# Side-chain changes in a nanobody modelled against bacteriophage lambda NinG

Target, bacteriophage lambda NinG protein: MSTNKLKSRLDTVFAMFVRLRDALPGGAFKCISCGRLLPFEQSDCGHYINRQHMATRFNEKNCNAQCRKCNRFDEGNIQGYRRGLIAKYGEPTVLMLEAMKNQINKISDFEYRAMIDYYRKEVKRLKKEKLIR

Starting binder, a 122-residue nanobody: QVQLVESGGGSVQPGESLRLSCQASGRISSLYIVAWYRQAPGKQRELVARIFDDGSPLYGDSAWGRFTISRDNTRNTVYLQMTSLNVEDTAVYYCNGIRDDPENPFQVLEYWGRGTQVTVSS

Backbone model:
Amino acid sequence: MSTNKLKSRLDTVFAMFVRLRDALPGGAFKCISCGRLLPFEQSDCGHYINRQHMATRFNEKNCNAQCRKCNRFDEGNIQGYRRGLIAKYGEPTVLMLEAMKNQINKISDFEYRAMIDYYRKEVKRLKKEKLIR
Amino acid sequence: QVQLVESGGGSVQPGESLRLSCQASGRISSLYIVAWYRQAPGKQRELVARIFDDGSPLYGDSAWGRFTISRDNTRNTVYLQMTSLNVEDTAVYYCNGIRDDPENPFQVLEYWGRGTQVTVSS
Repeated sequence: MSTNKLKSRLDTVFAMFVRLRDALPGGAFKCISCGRLLPFEQSDCGHYINRQHMATRFNEKNCNAQCRKCNRFDEGNIQGYRRGLIAKYGEPTVLMLEAMKNQINKISDFEYRAMIDYYRKEVKRLKKEKLIR
Repeated sequence: QVQLVESGGGSVQPGESLRLSCQASGRISSLYIVAWYRQAPGKQRELVARIFDDGSPLYGDSAWGRFTISRDNTRNTVYLQMTSLNVEDTAVYYCNGIRDDPENPFQVLEYWGRGTQVTVSS
């Protein structure tokens, strides 16, 4: 399997992990950027630092559940996202993410395979825990 | 503060039907999600059905095809219509409600009823 296919597979499973991690009782979530309470099925995995930056693309704190309006139509609602991250993780974490974005992060095929396996297991566990299909 | 009170449980024979009711002390329309869970002796609590504030339902595996959840905001009640009951449906059935927590952007307010017993036996 090519490195690009491994990256795409990791993108898919990591996005599901993020959405499940942020899911709330009753199959709901709150958008990191606007705070709306919405059904789980309407969540996206939103990146604070744009996903083109490999240093943060698979960073668990850089990625949070976000509604489609904010993620797809409001250019990520970056101001709302930053406020949400500060409330969730504190400002030092947000400053660290912003500082990381230009760092080089080359992920090996071995690392991709390990991450894919890890997040597949986490997705299975979280689906059972949160009663989401 | 919301209190949820279940009713409509009881003993029935296999193949019969029951309708459970969940009535809220506050307005049921203030709850984003209302759900029915059940727990049989020695088993983990499981989702039966949930209904969102827009009336959309979502069913757990145990309910598929036999149970219907509905919401009546004028009567301040959520119903679970159960049909074709069998012995494996014997459990305590709990009403659960979810409301937005305006003070915590990462949590919801969750409410549980005390439960109503459903017993299916010949």

The site centred on the target's L24–G27 loop and neighbouring strand residues, including K30 and L37–P39, with helical A87 and K88 and the C-terminal L131 and R133 also taking part. Residues are numbered sequentially along each chain, not by an antibody scheme. All structures were computed, and the consequences of each change were estimated from those models rather than measured. Each candidate was built on, and compared with, the best design so far, called the reference.

## L58A

L58A, in CDR2, was predicted to be harmless. Leucine had only grazed the target's E41, and alanine grazed L131 instead. The binder settled differently, gaining contacts with target L24, P25 and A28 while losing those with L38, P39 and R133. These may have offset each other, and the starting design remained the reference.

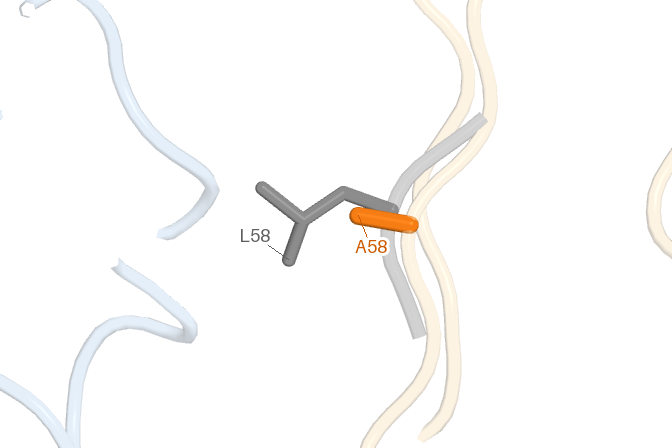
L58A with the old binder overlaid on the new pose, in the close-up colours of gray for the old side chain, orange for the new and blue for target residues, none of which is near enough to appear here. In every panel, a dashed line is a polar contact in that particular model; the text follows the consensus of the predictions, so the two can differ.

## F106N

The CDR3 change F106N was predicted to diminish binding sharply. Phenylalanine had rested against the target's helical A87 and K88, whereas with asparagine no reliable complex was obtained. A small polar amide probably could not replace the ring's nonpolar surface.

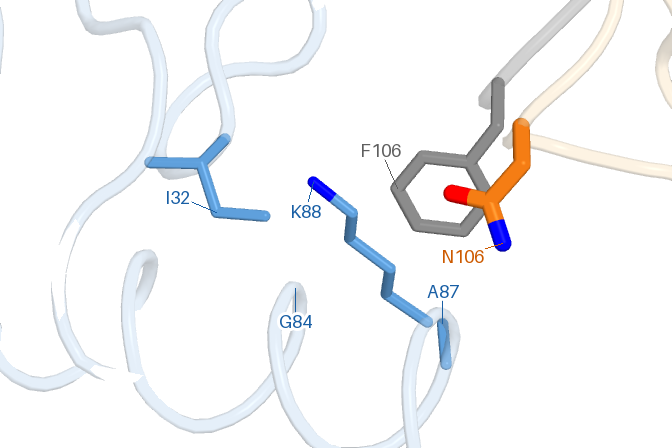
F106N beside target I32, G84, A87 and K88.

## V108Y

With V108Y, also in CDR3, predicted binding was far weaker. Valine had nestled among target L24, P25 and L37, but the tyrosine variant could not be placed with confidence. The ring was plausibly too large for this hydrophobic patch.

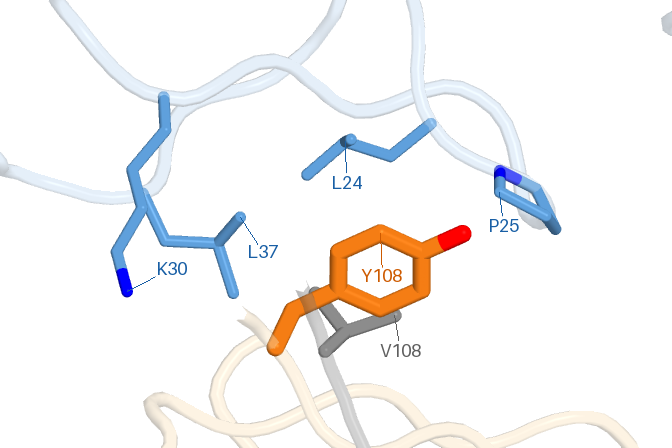
V108Y with target L24, P25, K30 and L37.

## P105L

The P105L candidate was predicted to bind more tightly and became the reference. Proline at this CDR3 position had made only glancing contact with target K30, while leucine lay against G35. The longer side chain probably covered more surface, and removing proline may also have let the loop adjust.

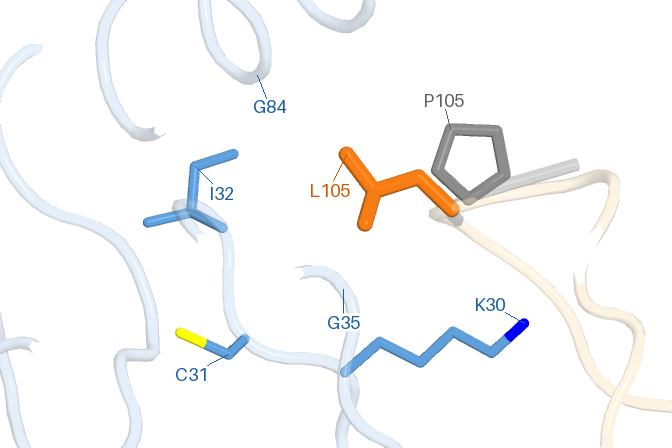
P105L near target K30, C31, I32, G35 and G84.

## N104D

N104D left predicted binding essentially unchanged and was not kept. Both asparagine and aspartate hydrogen-bonded to target K30 through the CDR3 main chain, an interaction that needs no particular side chain. The added negative charge brought no evident benefit.

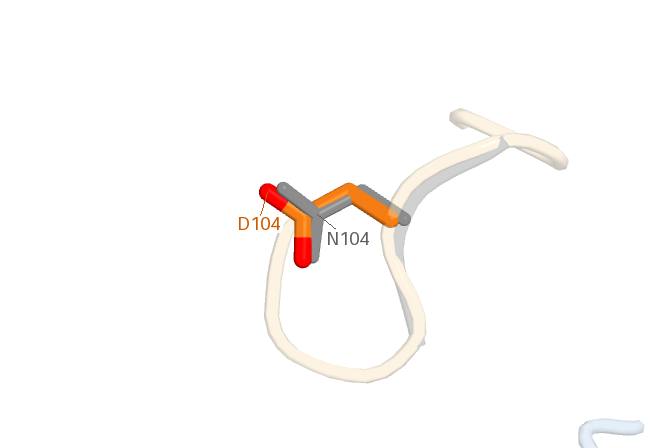
N104D, with no target residue close enough to be drawn.

## V108A

V108A gave a predicted loss. The reference valine sat against target P25 and L37, whereas alanine merely brushed L24 and L37. Together with the larger loss for tyrosine, this suggested a space that alanine underfilled and an aromatic ring overfilled.

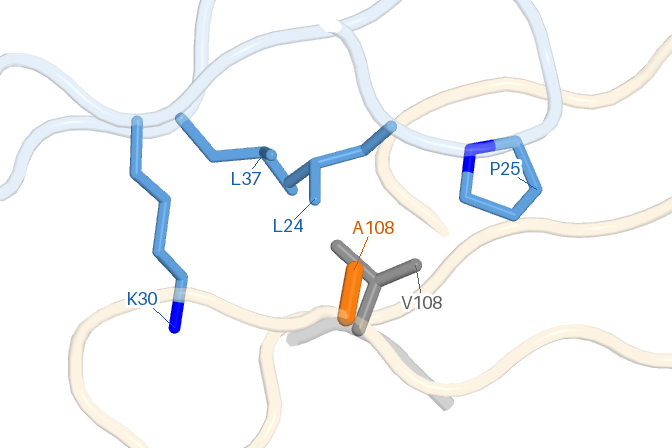
V108A with target L24, P25, K30 and L37.

## F106W

The F106W candidate was predicted to bind much more weakly. Tryptophan kept the contact with target A87 and reached I32, G35 and G84, but lost K88. The contacts alone did not explain so large a loss. Since asparagine had also fared badly, the position appeared to depend on phenylalanine's size and shape.

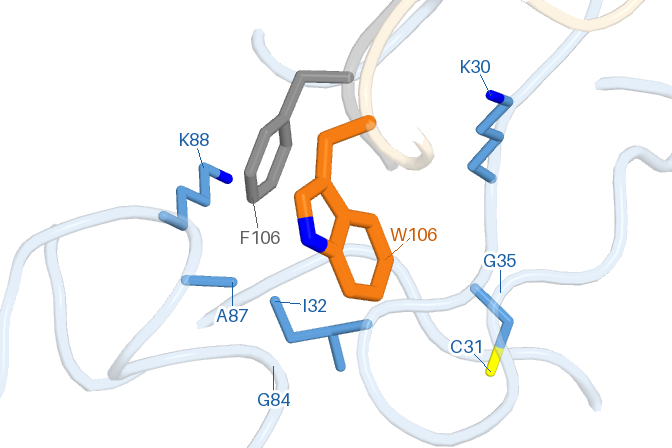
F106W among target K30, C31, I32, G35, G84, A87 and K88.

## R50Y

In CDR2, R50Y was predicted to be very harmful. Arginine had donated a hydrogen bond to the backbone of target G26, and with tyrosine the binding pose became uncertain. A rigid, neutral ring probably could not reproduce the reach and bonding geometry of arginine.

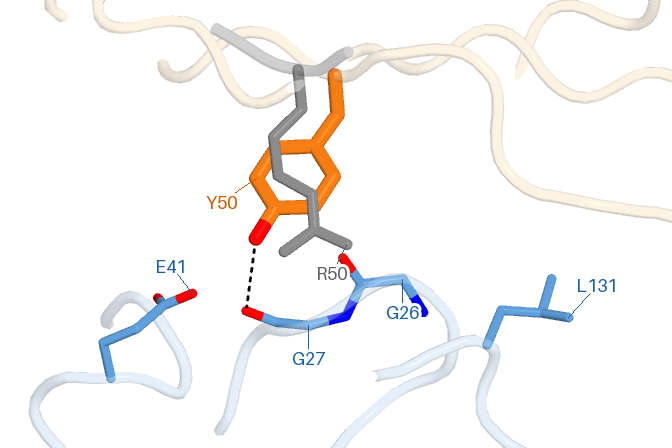
R50Y with target G26, G27, E41 and L131.

## D101V

D101V was predicted to boost binding and joined P105L in the reference. This CDR3 residue hydrogen-bonded to target K30 through its own backbone both before and after, so the contacts did not account for the gain. Valine's preference for an extended backbone may have steadied this segment.

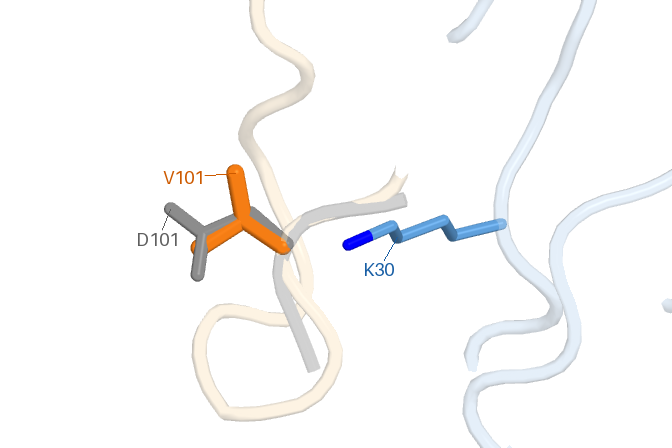
D101V beside target K30.

## Y32F

In CDR1, Y32F was predicted to be neutral and was not adopted. Phenylalanine lacked tyrosine's hydrogen bond to the backbone of target L37, but still covered L37 and L38 and also met P39. Elsewhere, the backbone of binder Y59 gained a hydrogen bond to target R133. The hydroxyl appeared dispensable.

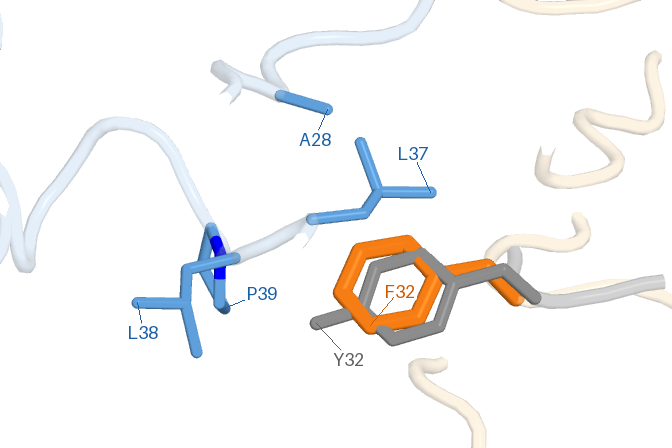
Y32F with target A28, L37, L38 and P39.

## Y32W

Predicted binding also held level with Y32W, so tyrosine stayed. Tryptophan likewise gave up the hydrogen bond, retained target L37 and L38, and extended to A28 and P39, while binder L58 lost touch with target E41. This surface seemed to accept a larger ring without rewarding it.

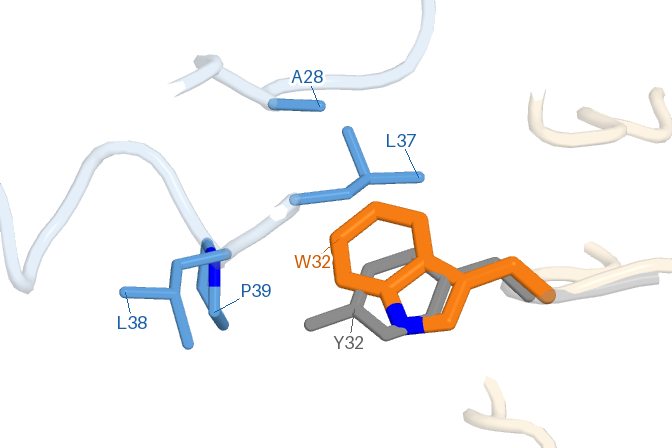
Y32W with target A28, L37, L38 and P39.

## I98L

I98L, in CDR3, produced a large predicted loss. Leucine lay against target P25 and G26 just as isoleucine had, but binder L58 parted from target E41, and the salt bridge between framework D61 and target R133 disappeared. The altered branching may have changed how the whole binder sat, although the local contacts gave no explanation.

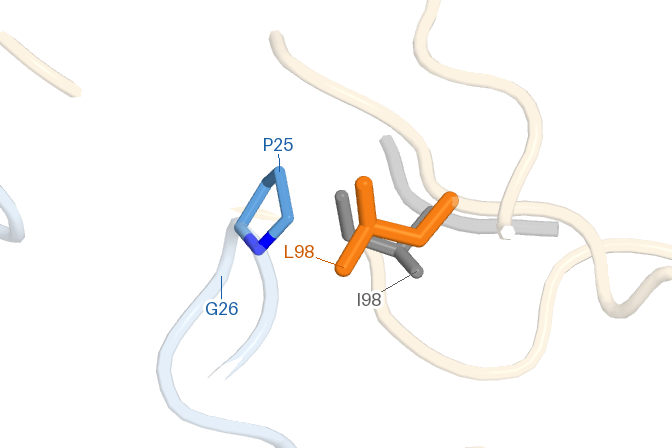
I98L beside target P25 and G26.

## I33Q

The CDR1 change I33Q was predicted to be helpful and was carried forward with P105L/D101V. Isoleucine had scarcely reached target G26 and A28, whereas glutamine hydrogen-bonded to the G26 backbone. Binder R50 gained a bond to the backbone of target G27, while binder L58 lost contact with target E41. Glycines leave the main chain accessible, which probably suited a polar donor.

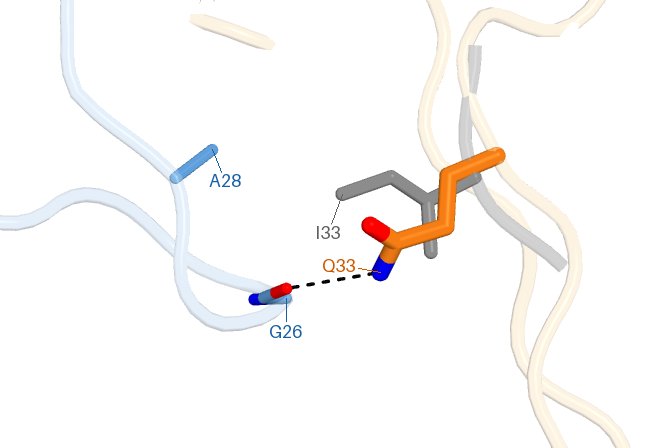
I33Q beside target G26 and A28.

## R50T

With R50T, predicted binding was much weaker. In this reference, arginine bonded to the backbones of target G26 and G27 and formed a salt bridge with E41. Threonine made no consistent contact with the target, and binder L105 also drew away from target G84. Threonine and tyrosine both lacked the long, positively charged side chain that this position seemed to require.

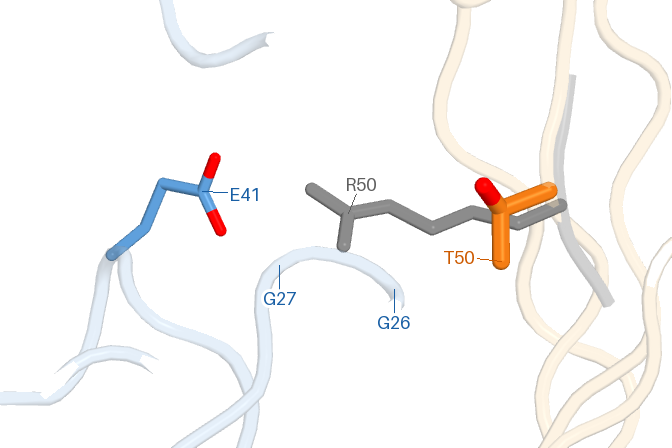
R50T with target G26, G27 and E41.

## Y32R

Y32R was predicted to diminish binding greatly. Arginine touched target L37 and hydrogen-bonded to its backbone, but lost tyrosine's contact with L38. Given that phenylalanine and tryptophan were tolerated, aromatic cover of these leucines probably mattered more than a hydrogen bond.

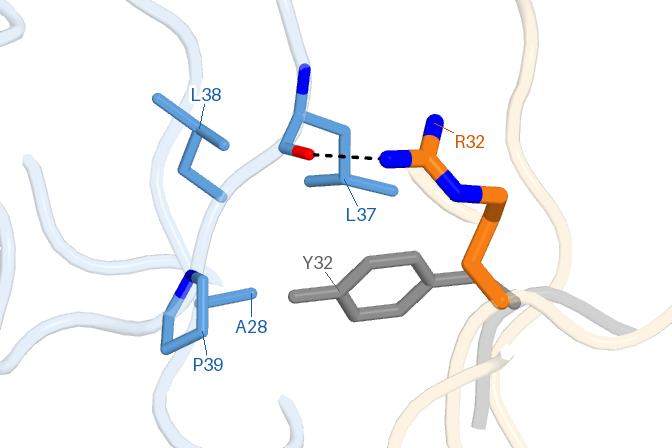
Y32R with target A28, L37, L38 and P39.

## The resulting design

The best design overall carried I33Q/D101V/P105L. It was predicted to bind far more tightly than the starting nanobody, and its interface was modelled with confidence.

Final sequence: QVQLVESGGGSVQPGESLRLSCQASGRISSLYQVAWYRQAPGKQRELVARIFDDGSPLYGDSAWGRFTISRDNTRNTVYLQMTSLNVEDTAVYYCNGIRDVPENLFQVLEYWGRGTQVTVSS

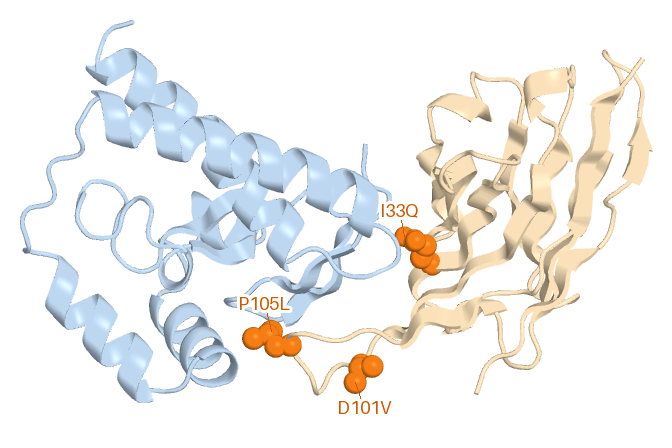
The whole final complex, with the target in pale blue, the binder in pale orange and the side chains that differ from the start as orange spheres.

## What the predictions favor at this site

The predictions favored closely fitting nonpolar side chains in the binder's CDR3: I98 against target P25 and G26, L105 against I32 and G84, F106 against I32, A87 and K88, and V108 against L24, P25 and L37. Binder position 32 called for an aromatic ring over target L37 and L38.

The target's glycine-containing loop suited hydrogen-bond donors, with binder Q33 reaching G26 and binder R50 reaching G26 and G27 while pairing with target E41. Target K30 was held by the backbones of binder residues 101, 104 and 107 and by a salt bridge from D100, which was never varied. Valine was preferred to aspartate at 101, while 58 and 104 tolerated the changes tried.

The changes to avoid were replacing R50, putting arginine at 32, and making 106 or 108 smaller or larger. Even the conservative I98L was disfavored, and neither extra contacts nor an added hydrogen bond guaranteed stronger predicted binding.